Q: What surface does this nanobody cover on its target, a bacterial MOSC domain-containing protein?

The target sequence is: MPIIIGPIVQLQIHLGPLKVGEKGAKRYVTDPITVLERLRVSPDGVVGLHGGEEVLDAHHRAHTLRKNEDGMHGVSVGFTSHYRAMQQRFGEHMRVGCAGENLIVEASRRVEPAEVGAGFVILDSAGREKGRLVDLVVAHPCKPFTGFAHRDEAVPPGVFQESLQFLDGGTRGFYCTWAGQPAVLRLGDRLALA

The starting nanobody is: QVQLVESGGGMVQPGGSLRLSCAASGFTLSATAMSWVRRAPGKGPEWVSTIRSADDYKSYADSVKGRFTISRDNAKNTLYLQMNSLKPEDTALYYCARYSIYSPPGGFAHWGQGTQVTVSS

Predicted starting complex, target first:
């Protein structure tokens, strides 16, 4: 008996890297984030349909710039409740989806790492299981994203560290691995605790 | 308490074979993805292979594809790495490792002590 968290309300991929510039001085940009109506998911990651073509998400195992050689964590999930907390802390520029998650779920409360150890189930609108998200890890903040949260303005090192801590612990959601057969995810599909 | 104990290392000539084992306790090995990682002398950790929890999908670093095989025996709660056609560059301390929800970026929550593999004439 799954506990329903809420419906998927936004689906997106990265058309290119979100961290740009020279090593040690990279800035976070949101322009490559592309919202779509449907995504195909598989154990290898996410594929979007854009302009009549299939486009690999930046974390897909087959992507030329991939970081996930081990074939893990090709799907990311975020929550509207977490975005409300980020907006309250940092401001309205923290728009839903700015962290680049593939799936954004409408949630009435924070989804804590302690409660998601068994992973997630994706259900269609009729309640039928489409697949599972397993082997979850917290999506940790990076310095460029934390800089973006501060509007790329200089802040004291202690304030920056507090912001990293705030953005950690599940605030930016989770990276996951799709288990099972490839599936198409749509708005209105629901996320549940496994 | 989670515990991972590697064994099966040793000295072998180039072209030889070894089978590494990782005995797991304190958790069900089939319920989590498991990896082999190695650390060569003077080098940082290098990912070798992963077996996924849900579908037993197996992935390998390019440097070991076709030579190494990851597997597990769920009844014995044990992970294996069969290493064939060994080369001197495979010389390293080999660890089994697992993810958890709190794993750091590019890292693992739990590690074994490692087992040494030395490939030399």
């Amino acid at each position: 008996m799954p506990i329903i968290i809420g419906p998927i309300v936004q689906l997106q991929i990265h058309l290119g890297p979100l961290k740009v510039g020279e090593k040690g001085a990279k800035r976070y940009v949101t322009d490559p984030i592309t919202v779509l109506e449907r995504l195909r998911v598989s154990p290898d990651g996410v594929v979007g349909l854009h302009g009549g073509e299939e486009v690999l998400d930046a974390h897909h195992r087959a992507h030329t710039l991939r970081k996930n050689e081990d074939g893990m964590h090709g799907v990311s999930v975020g929550f509207t409740s977490h975005y409300r907390a980020m907006q309250q802390r940092f401001g309205e520029h923290m728009r839903v989806g700015c962290a680049g998650e593939n799936l954004i779920v409408e949630a009435s409360r924070r989804v804590e790492p302690a409660e998601v150890g068994a992973g997630f189930v994706i259900l269609d609108s009729a309640g039928r299981e489409k697949g599972r998200l397993v082997d979850l890890v917290v999506a940790h903040p990076c310095k460029p994203f934390t800089g973006f949260a501060h509007r790329d303005e200089a802040v004291p090192p202690g304030v920056f560290q507090e912001s990293l801590q705030f953005l950690d612990g599940g605030t930016r959601g989770f990276y996951c691995t799709w288990a099972g057969q490839p599936a198409v995810l749509r708005l209105g599909d629901r996320l549940a605790l496994a | 308490q989670v515990q991972l104990v590697e064994s099966g290392g040793g000295m072998v000539q180039p072209g030889g074979s070894l089978r590494l084992s990782c005995a797991a306790s304190g958790f069900t090995l089939s319920a989590t993805a498991m990896s082999w990682v190695r650390r060569a002398p003077g080098k940082g950790p290098e990912w070798v292979s992963t077996i996924r929890s849900a579908d037993d999908y197996k992935s390998y670093a390019d440097s070991v594809k076709g030579r190494f095989t990851i597997s597990r025996d769920n009844a014995k709660n044990t992970l294996y790495l069969q290493m064939n056609s060994l080369k001197p560059e495979d010389t390293a301390l080999y660890y089994c490792a697992r993810y958890s929800i709190y794993s750091p970026p590019g890292g693992f929550a739990h590690w074994g002590q490692g087992t040494q593999v030395t490939v030399s004439s």

A: It covers mostly loops, with some helix and strand. One side is largely polar, around target Arg61, Glu69 and Asp70, and the other is hydrophobic, around target Pro113, Leu136, Val137 and Val138. All structures and binding outcomes here are computed predictions, not measurements.

Q: The starting design is our first baseline. In the binder's CDR3, Tyr102 rests against target Pro113. Should Tyr102Gln raise or lower affinity?

A: It is expected to lower it. Glutamine finds no lasting partner, and binder Tyr57 loses its hydrogen bond to target Arg61. An aromatic ring probably suits the proline better than a flexible amide.

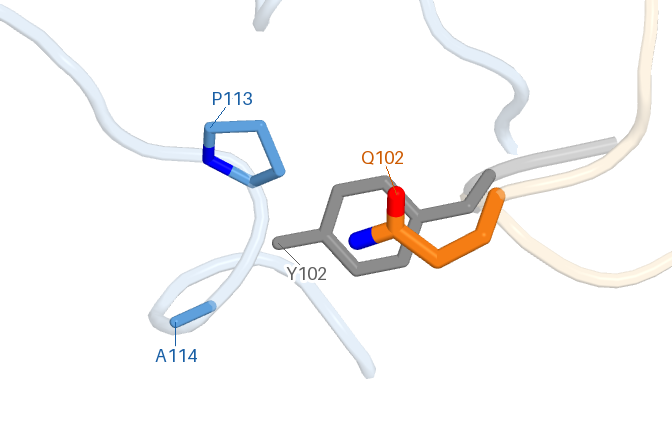
Tyr102Gln beside target Pro113 and Ala114, with the old side chain gray, the new one orange and target residues blue. In every panel, a dashed line is a polar contact in that particular model; a bond that most other predictions lack is treated as absent in the text.

Q: Arg52 in CDR2 hydrogen-bonds to the backbone of target Pro43 and Gly71 and lies against Pro43 and Met72. Is Arg52His an upgrade?

A: No, it is a large predicted downgrade, with no reliable placement for the binder. Histidine is probably too short to reproduce those bonds.

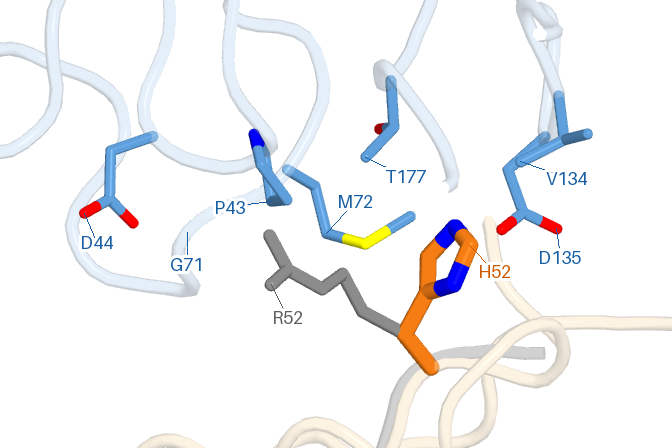
Arg52His with target Pro43, Gly71 and Met72.

Q: Ala33 in CDR1 touches target Met72, and its backbone bonds to target Asp135. Imagine changing only that residue, with Ala33Asp. How does affinity compare?

A: Predicted affinity is far lower. The binder sits differently, and the aspartate holds no steady contact. A larger, acidic group likely fits poorly beside target Asp135.

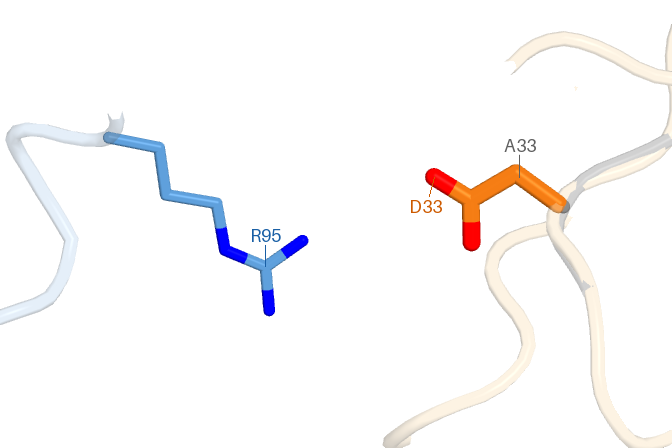
Ala33Asp with target Arg95, the old binder overlaid on the new pose.

Q: Ser100 in CDR3 only grazes target Leu136 and Val137. Does Ser100Trp strengthen or weaken binding?

A: It is expected to weaken it. Tryptophan makes no better contact, and neighboring binder Tyr99 loses its packing against target Val137. The bulk may disturb the loop.

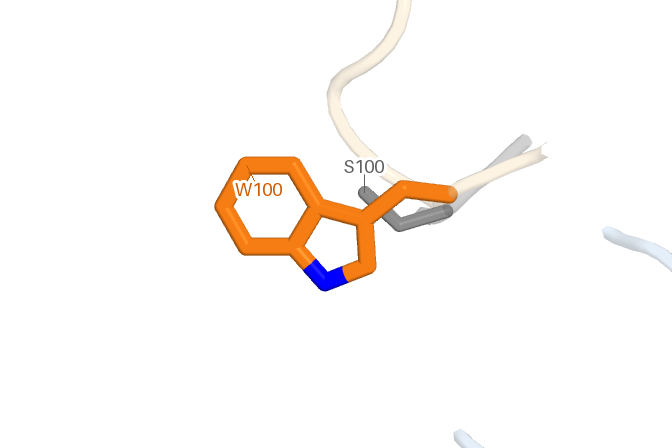
Ser100Trp in close-up.

Q: The backbone of Ser103 in CDR3 hydrogen-bonds to target His140. Does Ser103Leu improve on the baseline?

A: No, it is predicted to be much worse, and no convincing binding mode emerges. Although the bond uses the backbone, the loop may need a small side chain to present it.

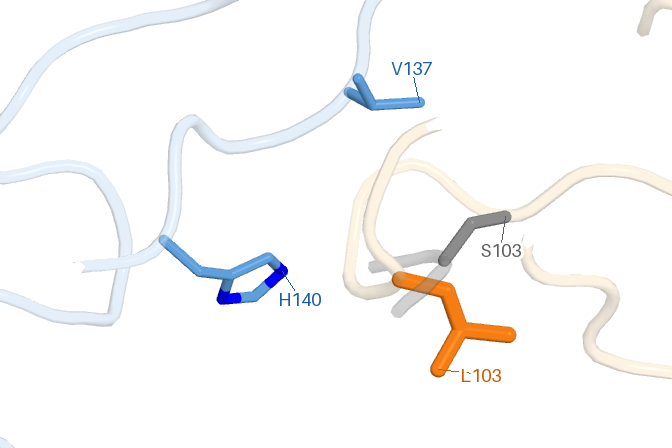
Ser103Leu with target Val137 and His140.

Q: Suppose that serine by target His140 takes a charge instead, as Ser103Asp. Where does affinity land?

A: Far lower, as modelled. Aspartate merely brushes the histidine, whose hydrogen bond passes to the backbone of binder Tyr102. This suggests an unfavorable loop shift.

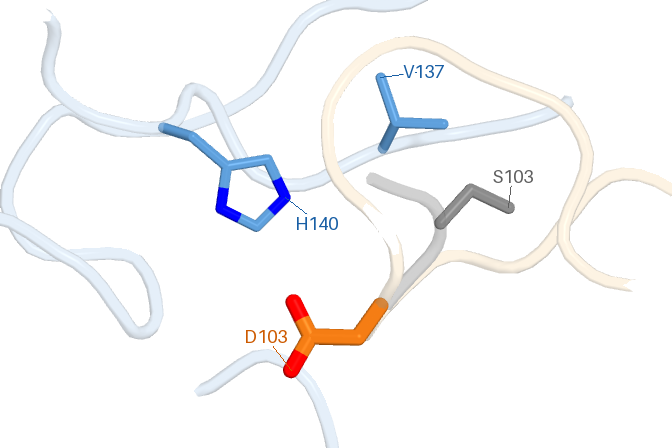
Ser103Asp with target Val137 and His140.

Q: Back at binder Ala33, against target Met72 and Asp135, should Ala33Glu enhance or reduce affinity?

A: A sharp reduction is expected, and the binder's position becomes uncertain. Lengthening the acid apparently relieves neither crowding nor repulsion.

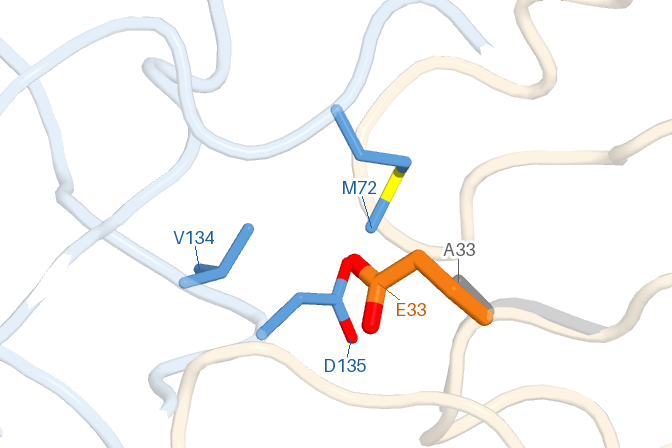
Ala33Glu with target Met72, Val134 and Asp135.

Q: Is Arg52Gly, at the residue that reaches target Pro43, Gly71 and Met72, a step up?

A: No, the prediction is a long step down, without a dependable pose. Glycine has no side chain to bond or pack with, so the arginine's contacts probably matter in themselves.

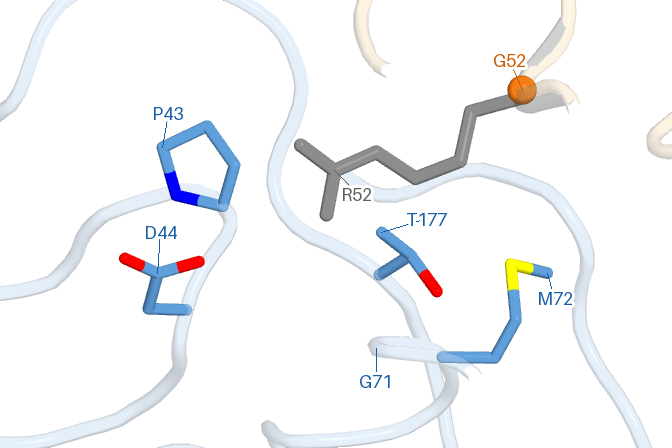
Arg52Gly with target Pro43, Gly71 and Met72.

Q: Picture the baseline with only Ser100Phe, where serine skims target Leu136 and Val137. How does it compare?

A: Its computed affinity is lower. Like tryptophan, phenylalanine hardly engages the target, and binder Tyr99 again loses target Val137. This position seems poorly placed to bury a ring.

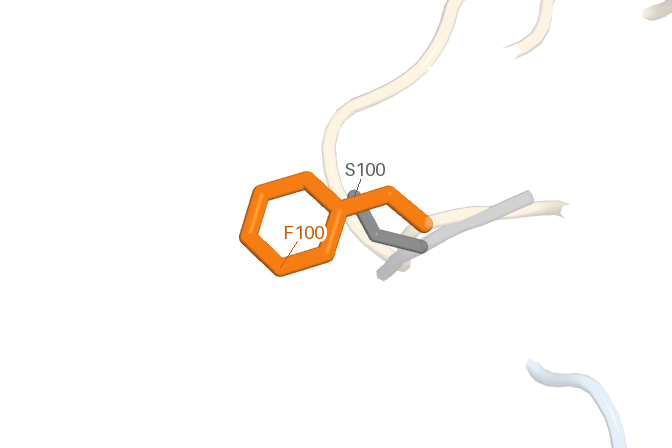
Ser100Phe in close-up.

Q: Arg52Trp puts a ring where arginine bonds to target Pro43 and Gly71. Does that help or hurt?

A: It is expected to hurt greatly, leaving the pose unresolved. With histidine and glycine faring similarly, the likely requirement is arginine's long reach and multiple hydrogen-bond donors.

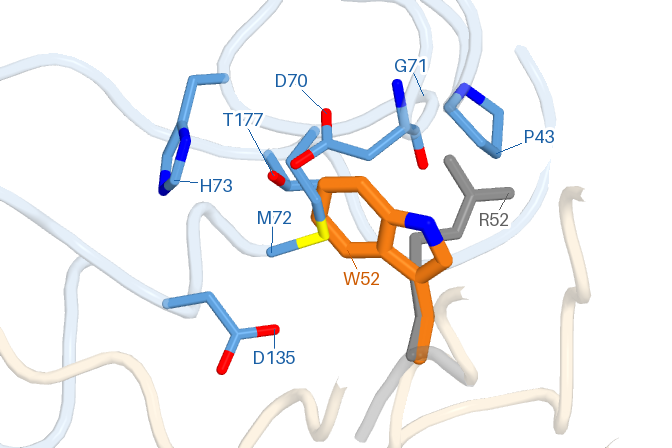
Arg52Trp with target Pro43, Gly71 and Met72.

Q: Ala33Gly removes the methyl group beside target Met72 and Asp135. Is that an upgrade?

A: Yes, a predicted upgrade, and it becomes the baseline. Glycine gives up the methionine contact but keeps the backbone bond to the aspartate. Binder Ile101 gains a backbone bond to target Leu136, although binder Asp55 approaches the like-charged target Asp44. Removing the methyl may let the binder settle closer, which fits the results for the larger acids.

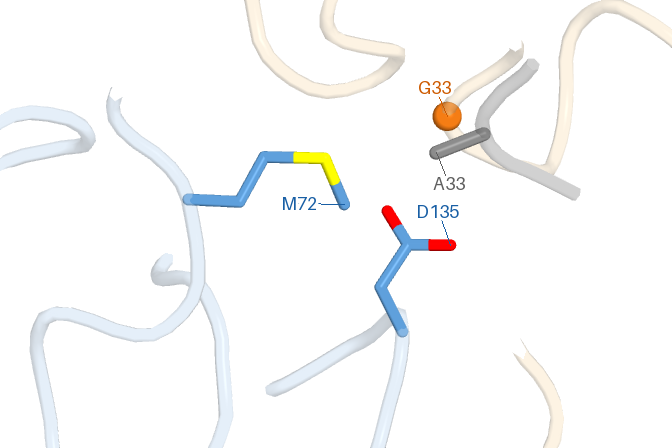
Ala33Gly with target Met72 and Asp135.

Q: Ile101 in CDR3 nestles among target Pro113, Val116, Leu136, Val137, Val138 and Phe174, pairing backbones with Leu136 and Val138. How would Ile101Phe compare with the new baseline?

A: Modelled affinity is much lower, with no trustworthy pose. The pocket probably fits a branched aliphatic chain too snugly to take a ring.

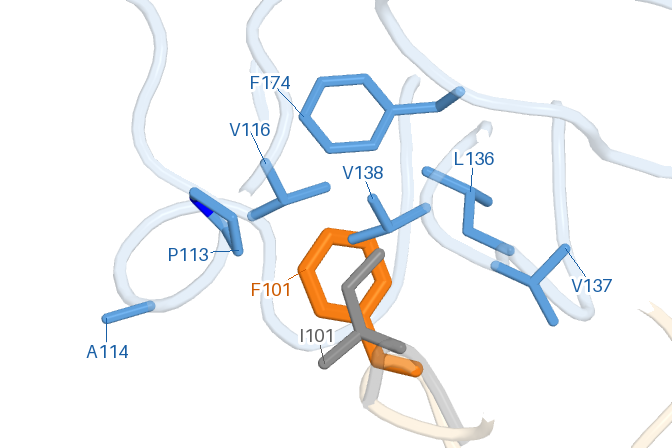
Ile101Phe among target Pro113, Val116, Leu136, Val138 and Phe174.

Q: Tyr57 in CDR2 lies against target Arg61 and hydrogen-bonds to it. Should Tyr57Pro tighten or loosen binding?

A: It is expected to loosen it greatly, and the binder cannot be placed with confidence. Proline lacks the aromatic ring and hydroxyl, and may also distort the backbone.

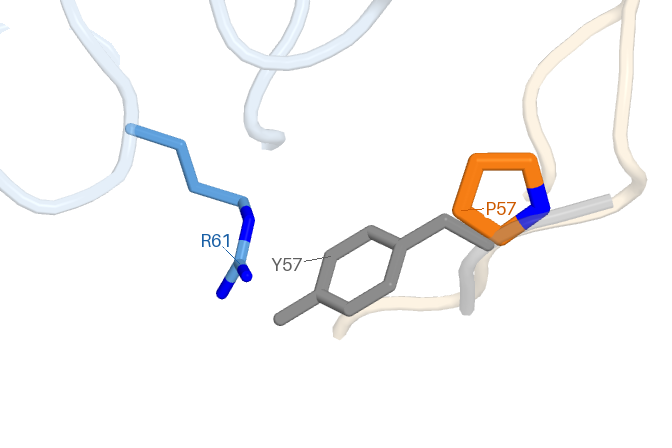
Tyr57Pro with target Arg61.

Q: Tyr99 in CDR3 hydrogen-bonds to target Asp70 and contacts target Met72, His73 and Val137. Is Tyr99Leu an improvement?

A: No, it is a predicted downgrade. On the target, leucine keeps His73 and Val137 and adds Asp135, but loses Asp70 and Met72. Hydrophobic contact alone apparently cannot replace tyrosine's reach and hydroxyl.

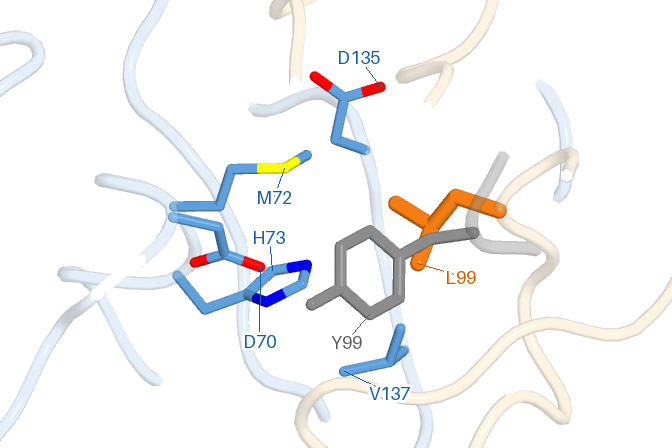
Tyr99Leu with target Asp70, Met72, His73, Asp135 and Val137.

Q: Imagine Ser103Pro, at the backbone link to target His140. What happens to affinity?

A: It is predicted to fall. Proline meets target Val137 but loses the histidine bond. Binder Ile101 loses its bond to target Leu136 and its packing against Val138, and binder Pro105 leaves target His140. The rigid ring probably reshapes the loop.

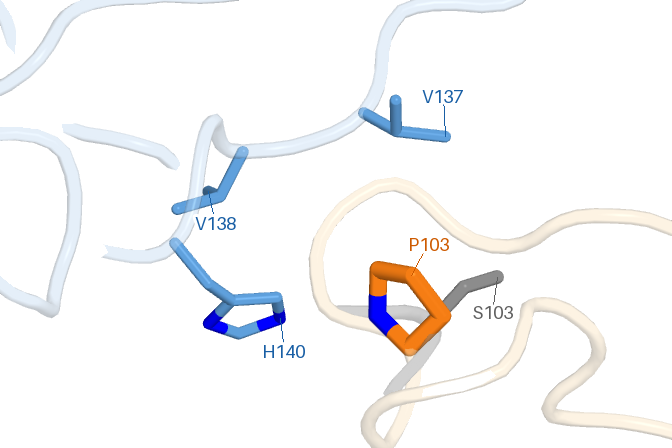
Ser103Pro with target Val137, Val138 and His140.

Q: Ala31 in CDR1 has only glancing contact with target Asp135. Is Ala31Asp affinity-enhancing or affinity-reducing?

A: It is expected to be enhancing, and it joins Ala33Gly in the baseline. The aspartate still scarcely meets the target, while elsewhere binder framework Asp62 gains a salt bridge to target Arg66. The benefit may be indirect, as local contacts do not explain it.

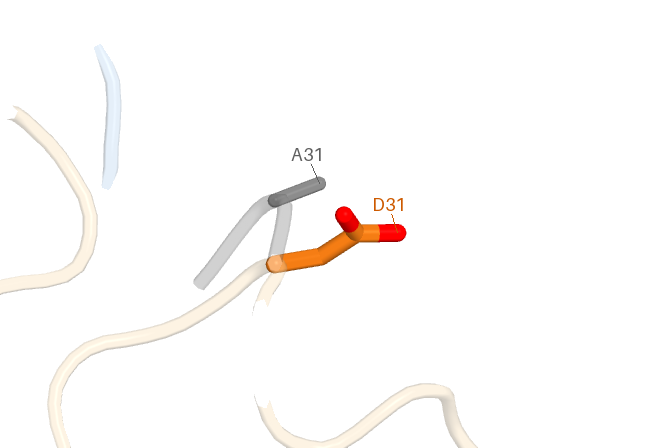
Ala31Asp in close-up.

Q: Pro104 in CDR3 lightly brushes target His140. Does Pro104Gly beat this baseline?

A: No, it is predicted to be far worse. Glycine only skims target Val137, Val138 and His140. The histidine's bond moves from binder Ser103 to Tyr102, and binder Pro105 shifts onto target Val137 and Tyr175. The original proline probably holds its neighbors in position.

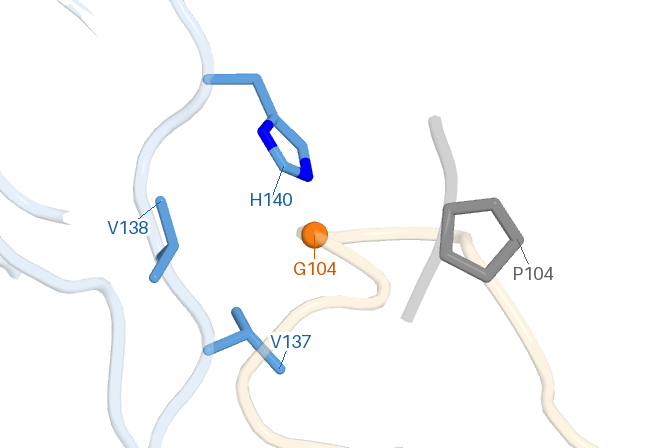
Pro104Gly with target Val137, Val138 and His140.

Q: Consider a version differing only by Ser100Asp, at the fringe of target Leu136 and Val137. How does its affinity compare?

A: Predicted affinity is higher, so the mutation is kept. The contacts are unchanged and do not explain the gain. A small polar residue may simply suit this spot better than the rings do.

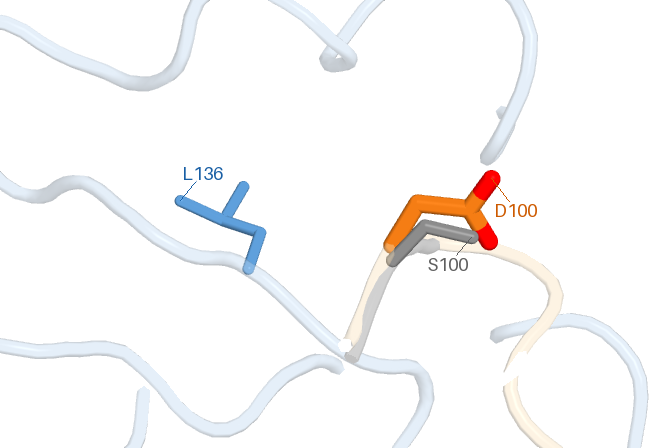
Ser100Asp with target Leu136.

Q: Which design is best overall?

A: Ala31Asp+Ala33Gly+Ser100Asp, which has a confidently modelled interface and is predicted to bind far better than the start.

Its sequence is: QVQLVESGGGMVQPGGSLRLSCAASGFTLSDTGMSWVRRAPGKGPEWVSTIRSADDYKSYADSVKGRFTISRDNAKNTLYLQMNSLKPEDTALYYCARYDIYSPPGGFAHWGQGTQVTVSS

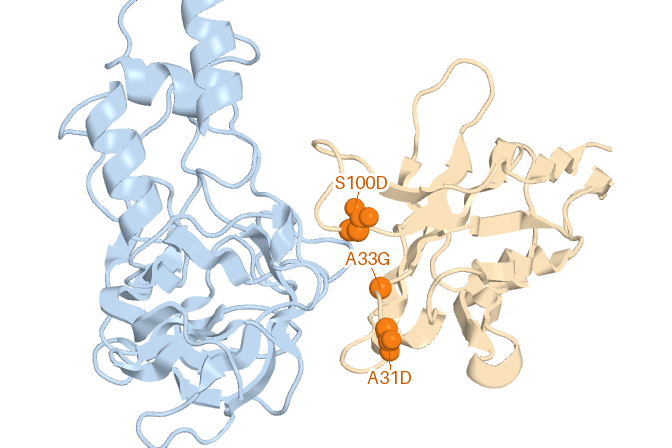
The final complex, with the target pale blue, the binder pale orange and the mutated side chains as orange spheres.

Q: What does this target want from a binder?

A: The predictions favor isoleucine at binder position 101 for the hydrophobic pocket, and arginine at 52 to reach the target's backbone and, in the best design, form a salt bridge with target Asp44. They favor tyrosines at 57 and 99 for target Arg61 and Asp70, respectively. Keeping binder Tyr102, Ser103 and Pro104 appears to preserve the loop's fit near target His140.

The predicted gains come from glycine at binder position 33, close to target Asp135, and aspartates at the peripheral positions 31 and 100. The changes to avoid are acids at 33, aromatic rings at 100 or 101, and substitutions likely to alter the backbone, such as proline at 57 or 103 and glycine at 104.